Researcher: How can a small helical binder grip a site made mostly of loops, where greasy side chains sit among charges and backbone polar groups? The target is thiamine diphosphokinase from Bacillota.

Target sequence: MKTLIITGGMIEADFALSFIRELKPDYILGVDKGLQFCYEYDIRPDYIVGDFDSLPGEILERYRQEGEIPIRTYNPVKDATDTKIALDKALEEGSTEIWILGATGTRIDHVVCNLQILKEAWEKKVPVWIVDSRNKIGLPVEKTFSLKKEEQYGTYVSLFPMGETVEGLTLKGFKYPLDHYQLKDREGLGVSNEITADVADVSWEQGVLLMIQSKD

Starting binder: MSREVRRLKRQLRRLHAAALLSMEADRRAQRSGRDTGRSERRRMEAFNRLFRRYQRVAAALERAEQ

The predicted pose of the binder on its target:
């Protein structure tokens, strides 16, 4: 089941609409200000997360009067973040892959929090990707995988540990190949690499790998 | 801690820093718009040599710490 979370950060409409059309999600969660995007572009959510104080009341009331879409109300002072609540719901629904729009382009502290919550899905072996017009960000769940250059998200591939270290990092078919390299949570050899072969291979032995595919 | 372990750790740091500088030099050359295929190939070969030396020192350090 492909799940899409539309949360309240920056959404570039042309990118997002094209992305959604290609993704063909089976389940859509509308989150807080992300509901404005859903309403404006006629994207019907299957589940809504929001607080009553931050969402335009007209939009929330239309969904309430329709009555077909479940709405989770949260308290921003006492509850987890809206994106965390949506991620937990997506996992509970049995998602096999999760995509998040609107998790970037705002305060950097919010973006950092959005990256940190991805580890819960990683622990459950569910791939989760945060995407915007320039970035595809996630925690690969398989410790050996391949990337086709023709399908690359952008020119650059940057690798970081989610935690202190990633052990045994091996990159083949990249501009800067690595072989059983220990990637640490400081300046490492994984930043701004590029795919050069038709198919590039990534593997590592231990740790949680953060992968950011990006373009200018 | 042995003198050999300290020496290997210093060497490992130097090689890692050299590899990072090699990558930065390549990125700077790409941004200039004046890079050549030959120059790029030379930088990639230099990076690969540095990384292979780094790996050998890392393996030696691992053995020395056992």
């Amino acid at each position: 089941m492909k799940t899409l979370i539309i949360t309240g950060g920056m959404i570039e409409a042309d990118f997002a609409l094209s992305f959604i059309r290609e993704l063909k999600p089976d389940y859509i969660l509308g989150v807080d200000k992300g509901l404005q995007f859903c309403y404006e572009y006629d994207i019907r959510p299957d589940y809504i997360v929001g607080d009553f104080d931050s969402l335009p009341g007209e939009i929330l009331e239309r969904y309430r009067q329709e009555g077909e879409i479940p709405i989770r109300t949260y308290n921003p002072v006492k509850d987890a973040t809206d994106t965390k609540i949506a991620l937990d719901k997506a996992l509970e629904e049995g998602s096999t892959e999760i995509w998040i729009l609107g998790a970037t382009g705002t305060r950097i502290d919010h973006v950092v929090c959005n990256l940190q919550i991805l580890k819960e899905a990683w622990e459950k072996k569910v791939p989760v990707w945060i995407v915007d017009s320039r970035n595809k960000i996630g925690l690969p769940v398989e410790k050996t995988f391949s990337l086709k250059k023709e399908e690359q998200y952008g020119t650059y591939v940057s690798l970081f540990p989610m935690g202190e270290t990633v052990e045994g990092l091996t990159l083949k078919g990249f501009k800067y190949p690595l072989d059983h390299y220990q990637l640490k949570d400081r300046e490492g050899l994984g930043v701004s690499n590029e795919i050069t072969a038709d198919v590039a291979d990534v593997s590592w032995e231990q740790g949680v790998l953060l992968m950011i595919q990006s373009k200018d | 801690m042995s003198r050999e372990v300290r020496r290997l750790k210093r060497q490992l740091r130097r090689l890692h820093a050299a590899a990072l500088l090699s990558m930065e030099a390549d990125r700077r050359a790409q941004r200039s718009g004046r890079d050549t295929g030959r120059s790029e190939r030379r930088r990639m070969e230099a990076f690969n040599r540095l990384f292979r030396r780094y790996q050998r020192v890392a393996a030696a350090l691992e053995r020395a710490e056992q």

Modeller: Every structure and outcome here is computed, not measured. The binder's first helix lies against target Y176, Y181 and L189, while its second follows the target from K175 to Y181.

Researcher: The first step swaps R to H at position 27 and Q to R at position 55.

Modeller: This is predicted to bind better and becomes the current lead. Binder H27 gives up a hydrogen bond to the backbone of target V191. Binder R55 keeps glutamine's bond to the target D179 backbone and adds packing there. Arginine may suit that acidic neighbour, but neither swap is isolated.

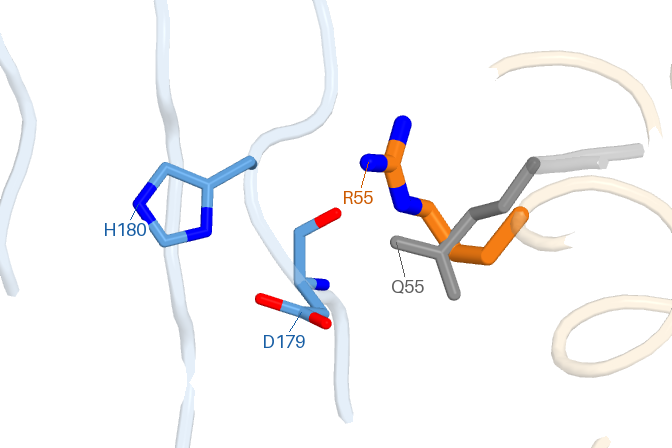
Q to R at position 55 near target D179 and H180, with old side chains gray, new ones orange and target residues blue. The close-ups each come from a single predicted structure, whose polar contacts are dashed; only those that persist from model to model count as bonds in the text.

Researcher: What about A to R at position 19, M to E at 44 and F to L at 51?

Modeller: It is a far poorer predicted binder, with no reliable placement. In the lead, binder A19 touches target L189, M44 meets K175, and F51 spans L178, D179, Y181 and L189. Added charges or the lost ring could spoil that packing.

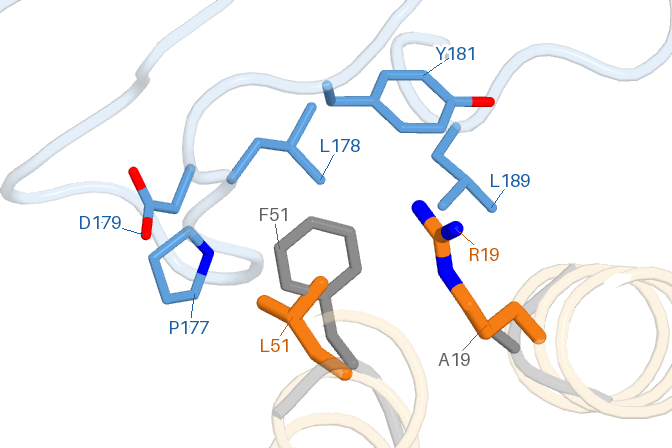
F to L at 51 and A to R at 19, overlaid on the earlier pose, near target Y181 and L189.

Researcher: R to A at position 42, E to A at 45 and F to Y at 47?

Modeller: Together they are predicted to be deleterious. Binder positions 42 and 45 make no lasting target contact. Binder Y47 gains a hydrogen bond to the target P177 backbone but leaves L189, and binder N48 loses P177.

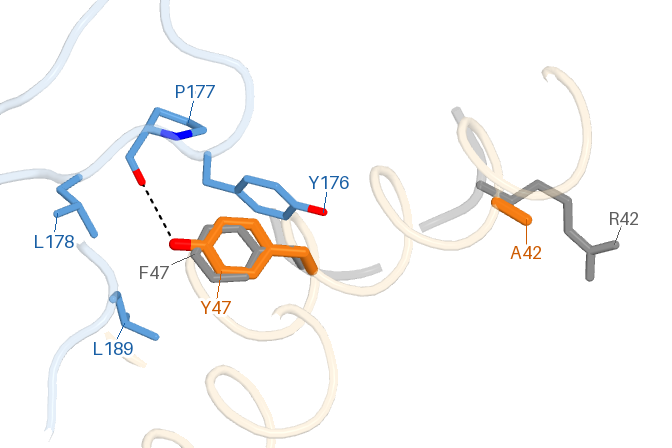
F to Y at 47 and R to A at 42, with target Y176, P177 and L189.

Researcher: And F to Y at position 47 alone?

Modeller: That is predicted to bind worse than the lead. The tyrosine packs against target Y176 and P177 and bonds to the latter's backbone, again losing L189. In this setting, the polar gain apparently fails to repay the nonpolar loss.

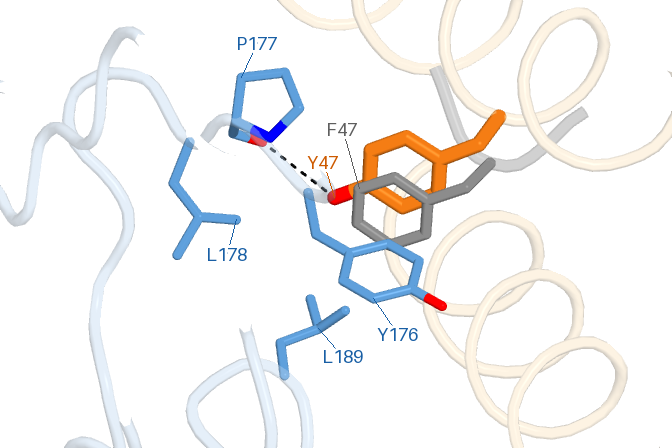
F to Y at 47, with target Y176, P177 and L189.

Researcher: A to I at position 19, with Y to M at 54?

Modeller: Predicted binding is far worse, and the docking is uncertain. Isoleucine may crowd target L189, or methionine may poorly replace the binder ring resting on target Y181.

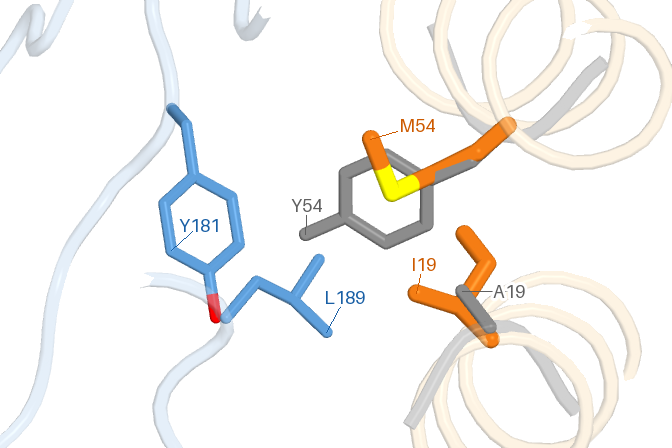
Y to M at 54 and A to I at 19, overlaid on the earlier pose, near target Y181 and L189.

Researcher: L to Y at position 20, M to Y at 23 and F to H at 51?

Modeller: The set is predicted to be strongly deleterious, leaving no dependable pose. All three original binder residues touch target L189, so bulkier or more polar replacements plausibly disrupt a close hydrophobic fit.

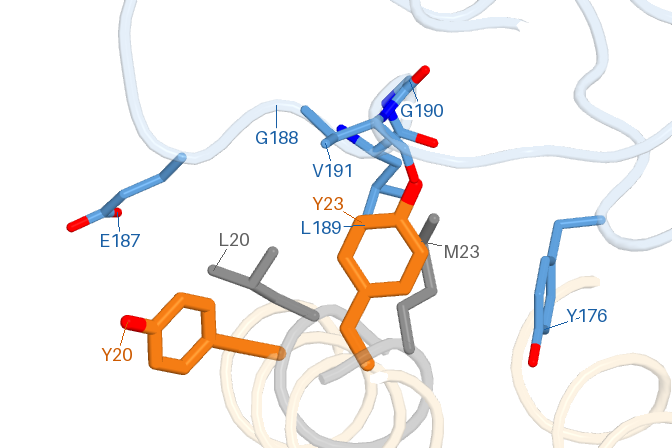
M to Y at 23 and L to Y at 20, overlaid on the earlier pose, near target Y176, E187 and L189.

Researcher: D to P at position 26 and Q to E at 30?

Modeller: This is predicted to bind much worse, with no trustworthy arrangement. Binder D26 forms a salt bridge with target K175 and a hydrogen bond with Y176; proline offers neither and tends to break helices. Glutamate at 30 could also repel target E194, the glutamine's bonding partner.

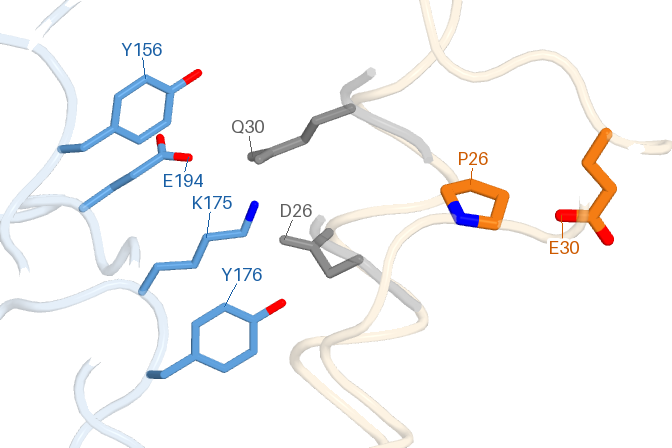
D to P at 26 and Q to E at 30, overlaid on the earlier pose, near target K175, Y176 and E194.

Researcher: D to S at position 35, R to A at 38 and N to V at 48?

Modeller: That gives a better predicted binder, now the current lead. Binder positions 35 and 38 have no persistent target contact. V48 rests on target P177 as asparagine does, perhaps matching its nonpolar ring better, though the credit is unassigned. Binder F47 also reaches P177, while Q30 loses its bond to target E194.

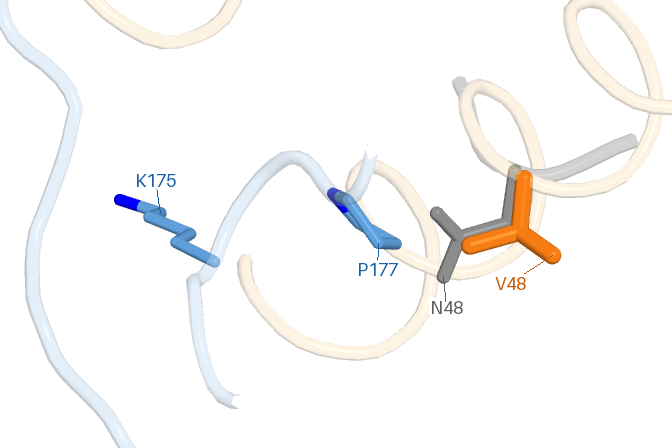
N to V at 48, with target K175 and P177.

Researcher: R to W at position 55?

Modeller: The swap is predicted to be highly deleterious, and no convincing pose emerges. The lead's arginine bonds to the backbones of target D179 and H180, which a rigid, bulky indole probably cannot reproduce.

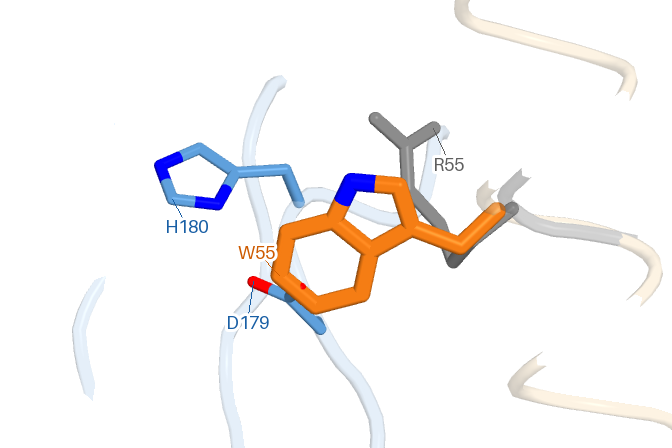
R to W at 55, overlaid on the earlier pose, near target D179 and H180.

Researcher: D to E at position 26 and F to L at 47?

Modeller: Binding is predicted to be far worse, without a settled placement. Glutamate keeps the charge but may overshoot target K175 and Y176. Leucine removes the ring covering target Y176, P177 and L178. Either could be responsible.

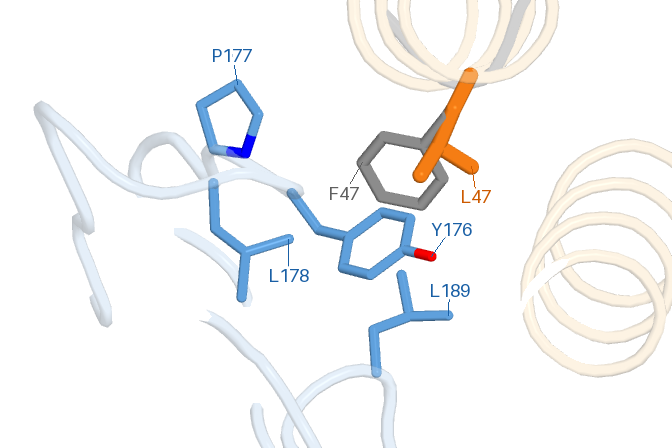
F to L at 47, overlaid on the earlier pose, near target Y176, P177 and L178.

Researcher: F to T at position 51 and R to L at 55?

Modeller: This is a much poorer predicted binder, and its position is unresolved. Threonine likely covers too little of the patch around target Y181 and L189, while leucine's side chain cannot bond to the target backbone.

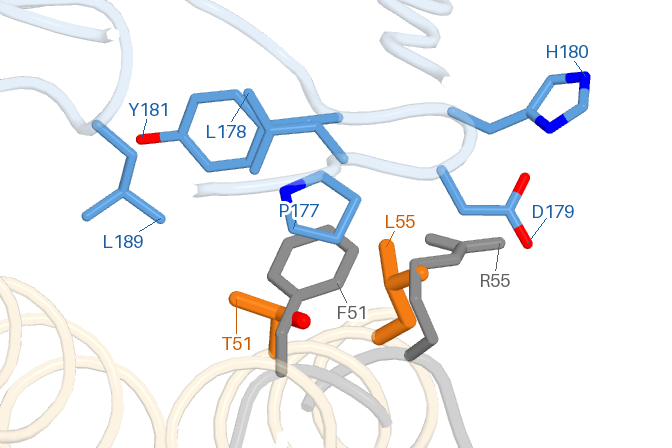
F to T at 51 and R to L at 55, with target D179, H180, Y181 and L189.

Researcher: M to V at position 44?

Modeller: It is predicted to be beneficial and becomes the current lead. Both side chains lean on target K175, and binder F47 loses its contact with P177. These contacts do not explain the gain.

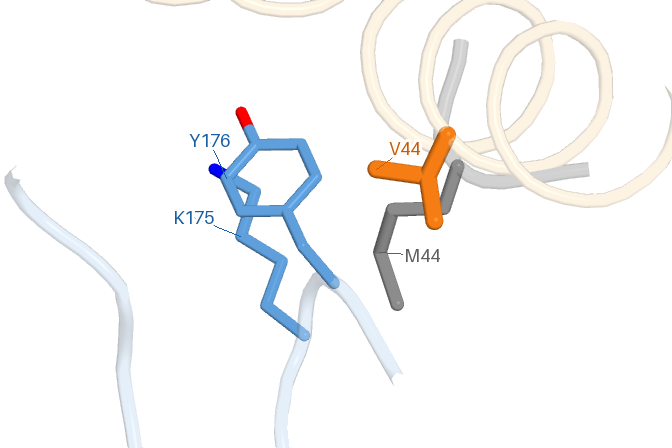
M to V at 44, with target K175 and Y176.

Researcher: Y to R at position 54 and A to D at 58?

Modeller: The pair is predicted to bind far worse. Binder R54 still touches target Y181, and D58 has no stable partner. Although binder V44 gains target Y176, binder H16 and R55 lose their hydrogen bonds to target Y181 and H180, and L20 leaves E187. That suggests a wider loosening.

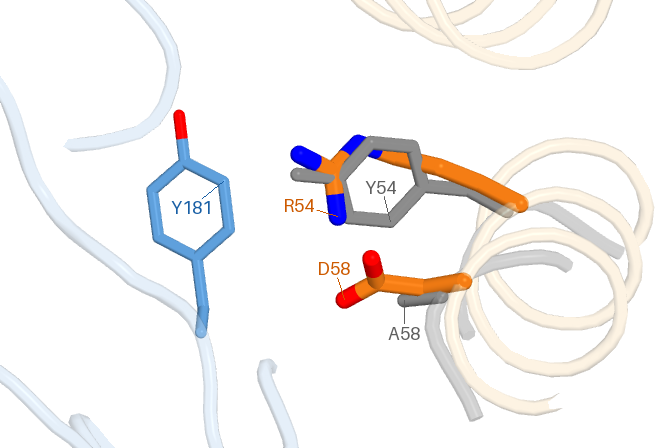
Y to R at 54 and A to D at 58, with target Y181.

Researcher: M to E at position 1, A to I at 25 and F to Y at 47?

Modeller: This is predicted to bind better and becomes the current lead. Binder positions 1 and 25 make no consistent target contact. Y47 again trades target L189 for packing and a backbone bond at P177. Since that swap alone fares worse earlier, intervening changes such as V44 and V48 may now accommodate it, or its companions may supply the gain.

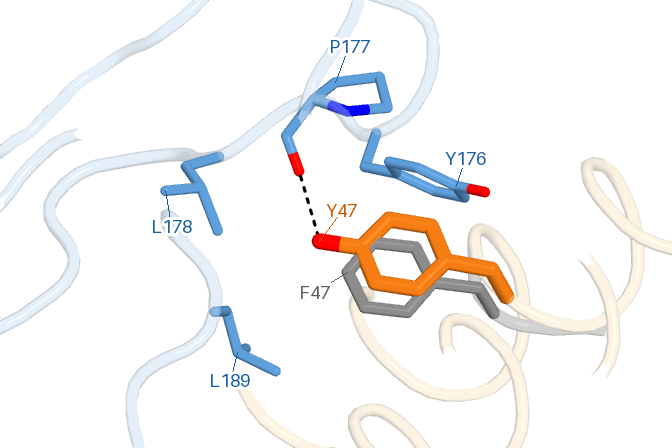
F to Y at 47, with target Y176, P177 and L189.

Researcher: A to L at position 19 and R to F at 55?

Modeller: These are predicted to be strongly deleterious. Binder L19 retains contact with target L189, while F55 lies against D179 without arginine's bond to the H180 backbone. That loss is a plausible cause, as is crowding at 19.

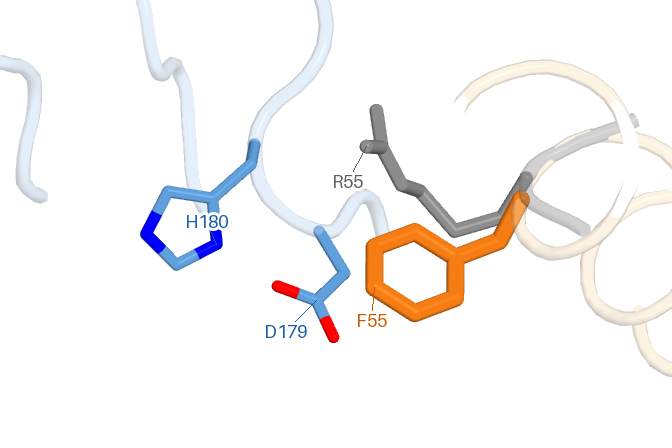
R to F at 55, with target D179 and H180.

Researcher: L to K at position 20, M to Q at 23 and E to M at 40?

Modeller: It is a far poorer predicted binder, lacking a credible pose. The swaps make the cover over target L189 polar and remove binder E40's salt bridge to target K175; both probably hurt.

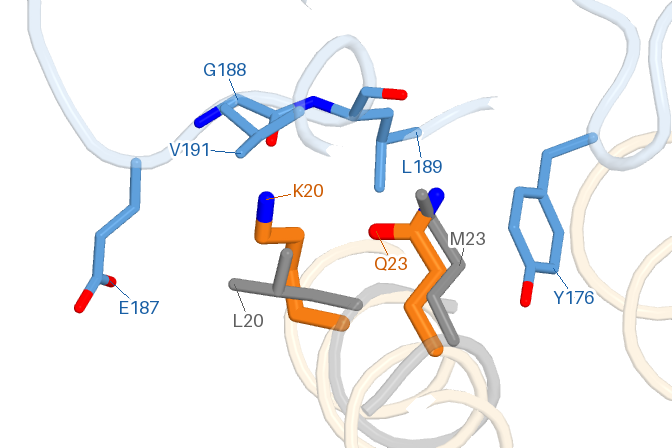
M to Q at 23 and L to K at 20, overlaid on the earlier pose, near target Y176, E187 and L189.

Researcher: Which design is best overall?

Modeller: The one from step 14, predicted to bind far better than the start, with a confidently modelled interface.

Final binder: ESREVRRLKRQLRRLHAAALLSMEIDHRAQRSGRSTGASERRRVEAYVRLFRRYRRVAAALERAEQ

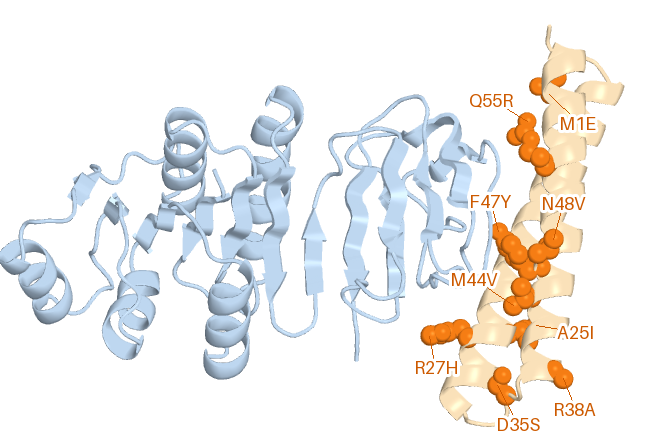
The final complex, target pale blue and binder pale orange, with side chains differing from the start as orange spheres.

Researcher: What does this target want from a binder?

Modeller: The predictions favor nonpolar cover for target L189 from binder A19, L20, M23 and F51, with binder H16 and Y54 against target Y181. Binder D26 and E40 supply acids for target K175, and R55 bonds to the target backbone near H180. Valines at binder 44 and 48 meet target K175 and P177, beside an aromatic at 47 whose hydroxyl appears to be acceptable only in some contexts.

They disfavor enlarging binder position 19, making the hydrophobic patch polar, losing the rings at 47, 51 or 54, altering D26, and putting hydrophobic residues at 55. Most of those warnings come from combined swaps; only tryptophan at 55 is isolated.